The target is a CGCGG family rSAM-modified RiPP protein from Haloprofundus, possibly a single domain of it.

Target sequence: MTSVTHDEVESITDRVHHNSWSANLEKPQHAADRELVVAQAKDAVEHTASDHHVNLVTHGDHGHPETYLFAELEAAFGNDATWEYVEQCGCGGHVTRVHVQ

Starting minibinder sequence: LLGLSHGEFVDYINEQMDILDEYEEEHPEAREEFERFKRFHEFLLDIGPKRAREYYEEFERYREYFREKYGINFN

In silico complex, binder last:
């Protein structure tokens, strides 16, 4: 069975951010697809300049990011970034702040 | 700023920062002002939409200043 269509993995941003910023990962498509949340979280970190940070706002339906996201961040960026959990927002989403070294 | 979900807030602030980046390229003489206003946006993102409401009047004054001085068309 071959794939019917090929979609490129949609980048969460079209540029490298030389300012600290936030990535909205709590859209409807994120609620439906935890793998998309992980992929775009990594994309956001990759598009953040050294000595800046990105706040990853993840959809609350996937629970606390420590259960699924932190291991992925460690595997991809363990030597290049650090992160901390910030808070759960009123919308139910969770905020992880990733500092790029 | 008022009435936005966290995701809508992030999308809005990111869009404002993109607009500022575009205009900054056209106004190198004003780089420090643009960078200062962008740092204010970074601050708003870091504190989240609930706390950002406390800065609504300051944010609006900043936007009006840039709109008047540099002709910026914020959506």
């Amino acid at each position: 069975m071959t794939s019917v269509t090929h979609d490129e993995v949609e980048s969460i941003t079209d540029r490298v951010h030389h300012n600290s910023w936030s990535a909205n990962l709590e859209k409807p498509q994120h609620a439906a697809d935890r793998e998309l949340v992980v992929a775009q979280a990594k994309d956001a970190v990759e598009h953040t300049a050294s000595d800046h940070h990105v706040n990853l706002v993840t959809h609350g339906d996937h629970g606390h990011p420590e259960t699924y996201l932190f291991a992925e961040l460690e595997a991809a960026f363990g030597n290049d970034a650090t992160w901390e959990y910030v808070e759960q927002c009123g919308c139910g989403g969770h905020v992880t702040r990733v500092h790029v070294q | 700023l008022l009435g936005l979900s966290h995701g809508e807030f992030v999308d809005y602030i990111n869009e404002q920062m993109d607009i500022l980046d575009e205009y900054e390229e056209e106004h190198p003489e004003a780089r420090e002002e643009f960078e200062r206003f962008k740092r204010f946006h970074e601050f708003l993102l870091d504190i989240g939409p609930k706390r950002a409401r406390e800065y609504y009047e300051e944010f609006e004054r900043y936007r009006e200043y840039f709109r008047e001085k540099y002709g910026i068309n914020f959506n």

Every structure and outcome here is a computed prediction, and none rests on measurement.

## M17R/E42T/D46Q

On the binder's first helix, M17 rests against target N19. On its second, E42 hydrogen-bonds to target N19 and the S20 backbone, while D46 hydrogen-bonds to target H53 and N55 and forms a salt bridge with R97. Does M17R/E42T/D46Q make the binder bind better?

Prediction: No, it binds far worse. No reliable complex emerges. Losing two acidic groups is a plausible cause, but the three replacements cannot be separated.

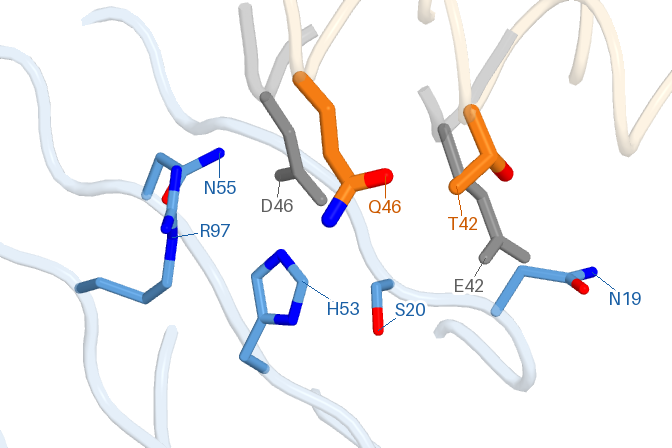
D46Q and E42T near target N19, S20, H53, N55 and R97, with old side chains gray, new ones orange and target residues blue. These views use one predicted model apiece and draw its polar contacts as dashes; the text goes by what most predictions agree on, which may be fewer bonds.

## D21P/E35V/K38M

Binder D21, in helix 1, pairs with target R15, while E35 and K38 in helix 2 only graze target N19. Would one anticipate D21P/E35V/K38M to bind less well than the parent sequence?

Prediction: No, comparable binding is anticipated, and the parent stays. P21 and V35 make no lasting contact, M38 still grazes N19, and binder E42 lets go of N19. These contacts appear dispensable.

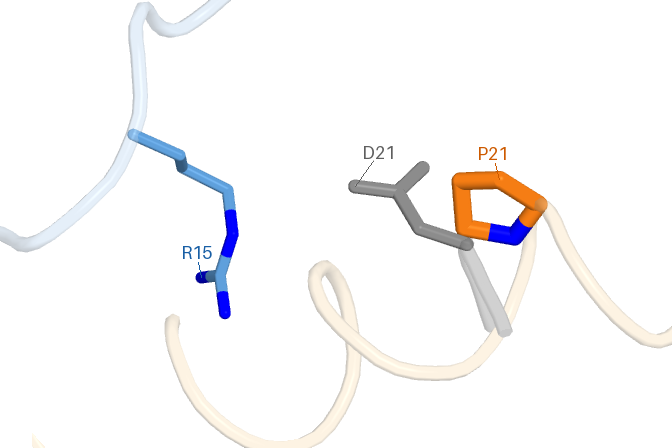
D21P beside target R15.

## K38S/D46Y/K50L

Binder K38 brushes target N19, K50 in helix 3 brushes target G90, and D46 bonds to target H53, N55 and R97. Would K38S/D46Y/K50L bind better or worse than the parent sequence?

Prediction: Far worse. S38 and L50 make no lasting contact. Y46 lies against H53 and R97 and keeps a backbone hydrogen bond to R97, but aspartate's other bonds disappear, as does binder E42's bond to target S20. Position 46 is the likeliest cause, though it is not isolated.

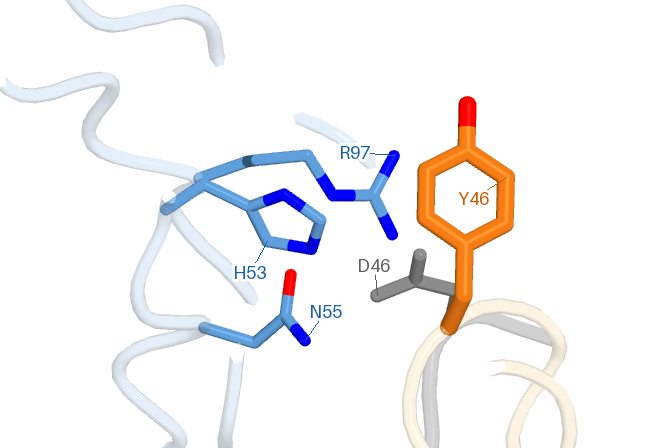
D46Y with target H53, N55 and R97.

## D46E

Binder D46 meets H53, N55 and R97 on the target's strands. Does D46E, which keeps the charge and adds one carbon, damage binding?

Prediction: It does; binding suffers greatly. The binder finds no dependable placement. Charge alone seems insufficient, and the site probably needs the carboxylate at aspartate's reach.

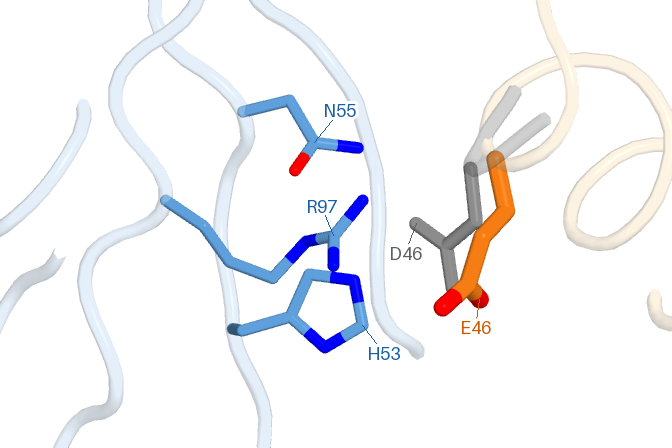
D46E with target H53, N55 and R97.

## D46T

The same aspartate offers both a charge to target R97 and hydrogen-bond acceptors to H53 and N55. Does D46T, short and polar but neutral, improve affinity?

Prediction: No, affinity drops sharply, again without a reliable complex. Together with D46E, this suggests that both length and charge matter.

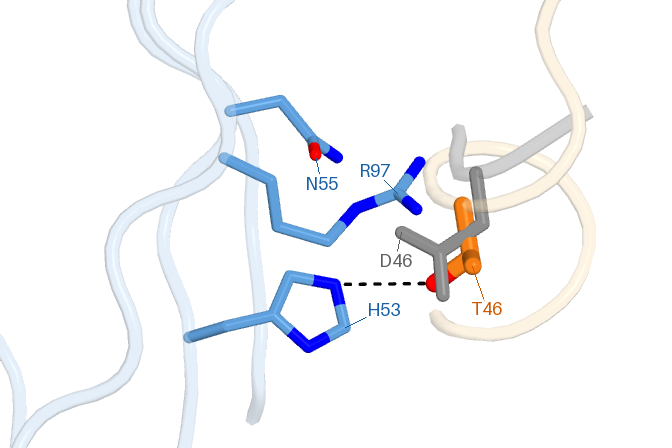
D46T with target H53, N55 and R97.

## E42L

Binder E42 lies along the target's N19–S20 loop and hydrogen-bonds to both residues. Does E42L leave binding intact?

Prediction: No, it impairs binding. L42 keeps only a contact with N19, while binder M17 loses N19 and D21 loses target R15. Leucine's side chain cannot hydrogen-bond, and since the N19 bond was expendable earlier, the S20 backbone bond may be the greater loss.

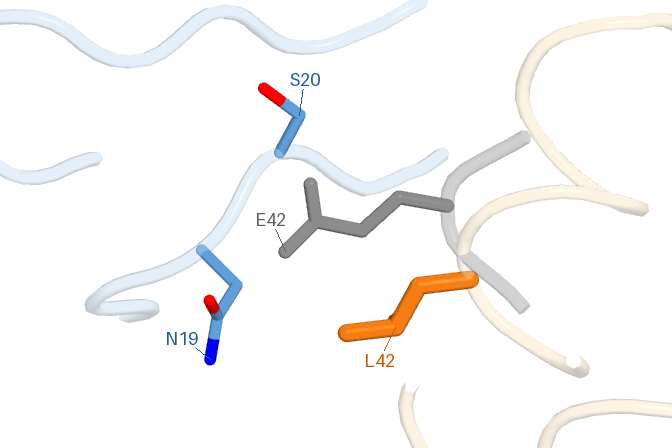
E42L with target N19 and S20.

## Y12F/K50E/R51A

Binder Y12 in helix 1 and R51 in helix 3 have no lasting target contact, and K50 skims target G90. Does Y12F/K50E/R51A make the binder bind better?

Prediction: Yes, binding goes up, and this variant becomes the parent sequence. E50 still skims G90, and F12 and A51 stay clear of the target. The contacts do not explain the gain, and no single replacement can be credited.

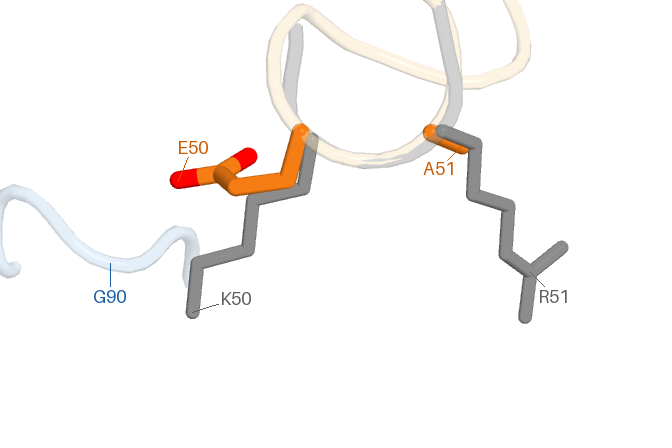
K50E and R51A near target G90.

## L2P

L2 sits in the binder's N-terminal loop and makes no lasting target contact. Would one anticipate L2P to bind less well than the parent sequence?

Prediction: No, one would anticipate better binding, and L2P is carried forward. P2 also stays off the target. Proline may stiffen the loop, but the contacts offer no explanation.

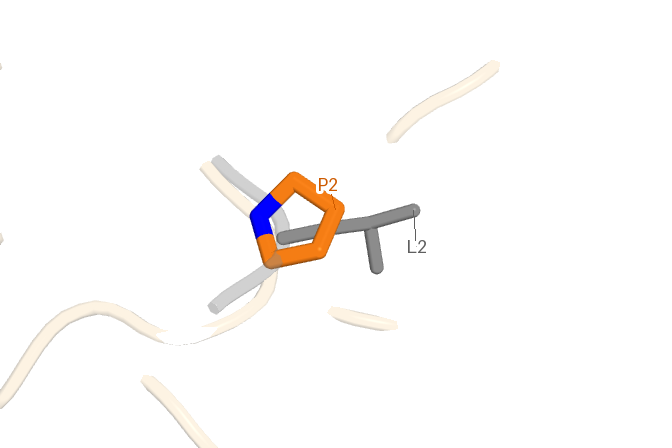
L2P, with no target residue near enough to draw.

## H6W

Binder H6, early in helix 1, nestles against target V57 and C89. Would H6W bind better or worse than the parent sequence?

Prediction: Far worse. W6 keeps both neighbors, reaches target V95 and hydrogen-bonds to target E87, while binder S5 meets target C91. However, binder M17 and K38 leave target N19, and E42 loses its S20 backbone bond. The larger ring may gain local contacts by shifting the whole binder.

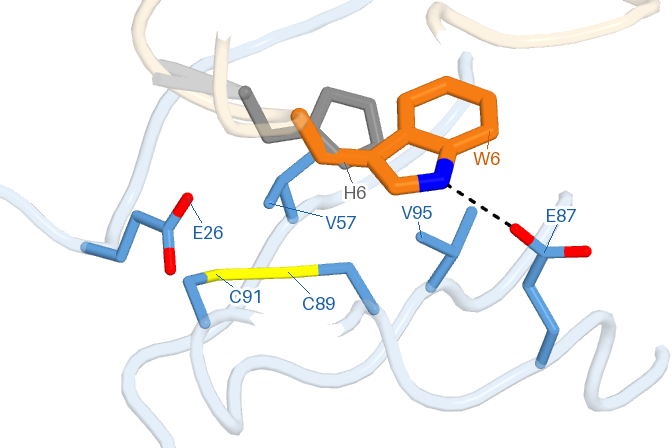
H6W among target E26, V57, E87, C89, C91 and V95.

## V10L/L45Q/D46E

Binder V10 in helix 1 touches target S22, A23 and N24, L45 in helix 2 covers target W21 and S22, and D46 bonds to target H53, N55 and R97. Does V10L/L45Q/D46E damage binding?

Prediction: It does, severely. L10 trades A23 for target V57, and Q45 leaves W21 but hydrogen-bonds to the S22 backbone. E46 keeps H53 and the R97 salt bridge but loses N55, and binder D18 parts from target R15. D46E was very harmful alone, so the other replacements cannot be judged.

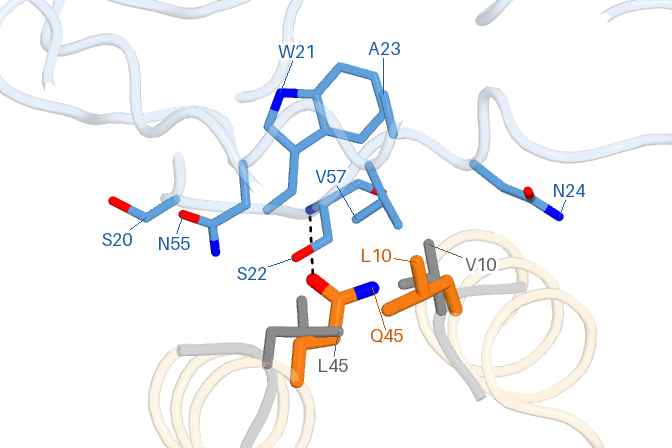
V10L and L45Q near target S20 through N24, N55 and V57.

## D11G

Binder D11, in helix 1, lies against target N24 and hydrogen-bonds to it. Does D11G improve affinity?

Prediction: No, affinity falls steeply. G11 makes no lasting contact, and binder M17 and K38 slip off target N19. The missing hydrogen bond probably matters, and glycine may also loosen the helix.

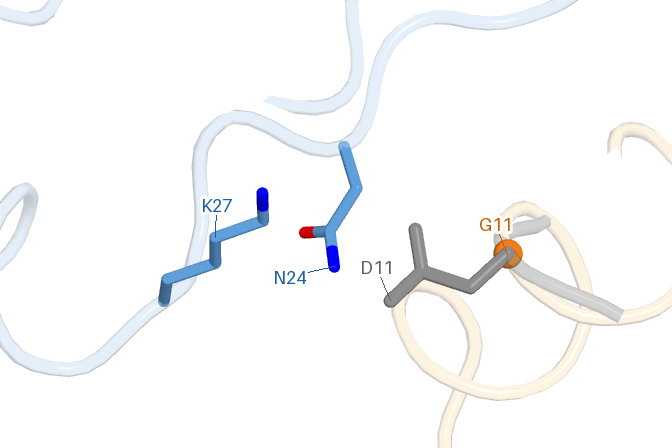
D11G with target N24 and K27.

## V10A

Binder V10 faces the target stretch S22–A23–N24 and touches all three residues. Does V10A leave binding intact?

Prediction: Yes, and it improves it, so V10A joins the parent sequence. A10 touches only S22, and binder M17 loses its hold on target N19, but binder S5 gains a hydrogen bond to target E26. A small, helix-favoring residue may let helix 1 settle more comfortably against the strand.

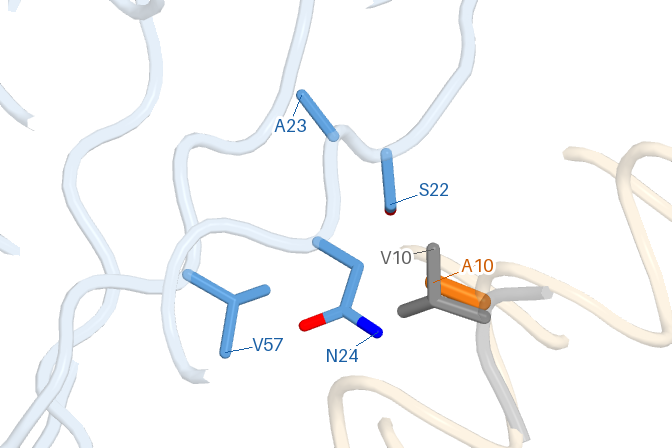
V10A with target S22, A23, N24 and V57.

## A10Q

Binder A10 now contacts only target S22. Does A10Q make the binder bind better?

Prediction: No, it binds worse. Q10 adds contact with target N24, and binder H6, N14 and M17 pick up target C91, W21 and N19, respectively. Yet binder S5 loses its bond to target E26, G7 loses its bond to N24, and H6 leaves V57. As with valine, extra bulk seems to hinder the seating of helix 1.

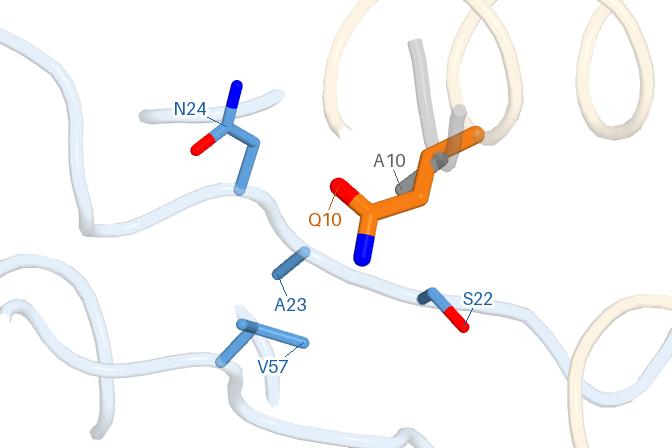
A10Q with target S22, A23, N24 and V57.

## H6K/K38L/E42H

Binder H6 touches target V57 and C89 and makes a backbone hydrogen bond to E26. Binder K38 leans on target N19, and E42 bonds to N19 and S20. Would one anticipate H6K/K38L/E42H to bind less well than the parent sequence?

Prediction: Yes, much weaker binding is anticipated. K6 gains target V95 and a salt bridge with target E87 but loses the E26 bond. L38 leaves N19, and H42 touches N19 and S20 without hydrogen bonds. The new salt bridge apparently cannot offset these losses, though their separate costs are unknown.

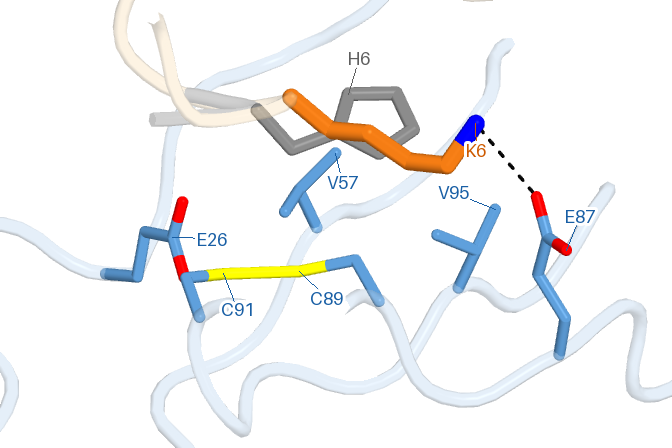
H6K among target E26, V57, E87, C89, C91 and V95.

## D21N

In the current parent sequence, binder D21 only grazes target R15 and N19. Would D21N bind better or worse?

Prediction: Neither; about the same, and the parent stays. N21 grazes the same residues. As the D21P variant also suggests, this position seems not to need a charge.

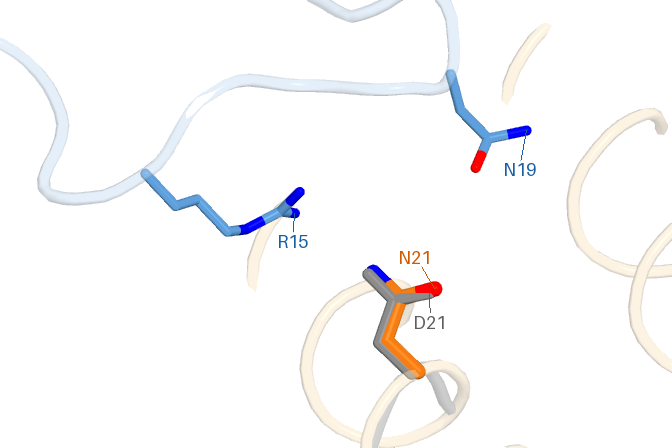
D21N with target R15 and N19.

## G7L/D11S/M17L

In helix 1, binder G7 makes backbone hydrogen bonds to target N24 and E26, D11 bonds to N24, and M17 skims target N19, S20 and W21. Does G7L/D11S/M17L damage binding?

Prediction: It does; binding suffers badly, and no trustworthy complex forms. Leucine may not fit where glycine approaches so closely, and serine may fall short of N24, but neither effect is isolated.

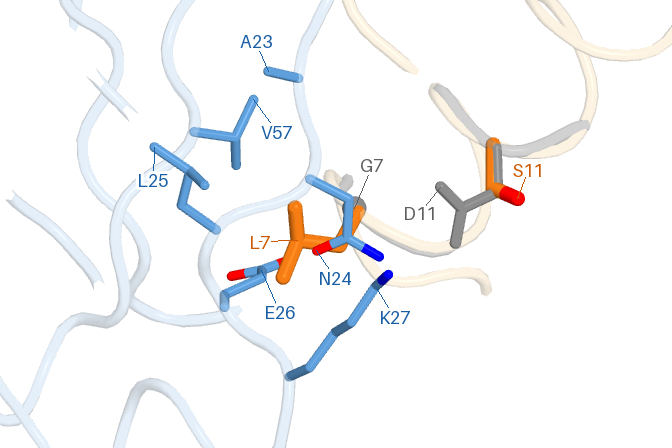
G7L and D11S, laid onto the parent's pose, near target A23 through K27 and V57.

## What does this target want?

The best design carries L2P/V10A/Y12F/K50E/R51A. It is predicted to bind far better than the starting design, with a confidently modelled interface.

Final sequence: LPGLSHGEFADFINEQMDILDEYEEEHPEAREEFERFKRFHEFLLDIGPEAAREYYEEFERYREYFREKYGINFN

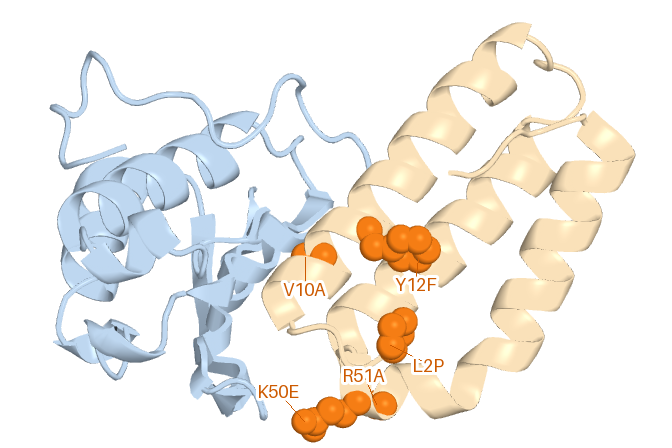
The final complex, with the target pale blue, the binder pale orange and the changed side chains as orange spheres.

On binder helix 2, the predictions favor aspartate at 46 for target H53, N55 and R97, and glutamate at 42 for the target's N19–S20 loop. Binder L45 supplies nonpolar contact with target W21 and S22, though it is never replaced alone.

Along helix 1, they favor histidine at 6 beside target V57 and C89, a small residue at 10, aspartate at 11 for target N24, and probably glycine at 7. Binder S5, N14 and D18 add polar links to target E26, the S22 backbone and R15, respectively, but are untested. Position 21 appears tolerant. Proline at 2 and the Y12F/K50E/R51A set are favored for reasons the contacts do not reveal.

The predictions argue against lengthening or neutralizing D46, removing the hydrogen bonds of D11 or E42, and adding bulk at 6 or 10, even where it creates new contacts.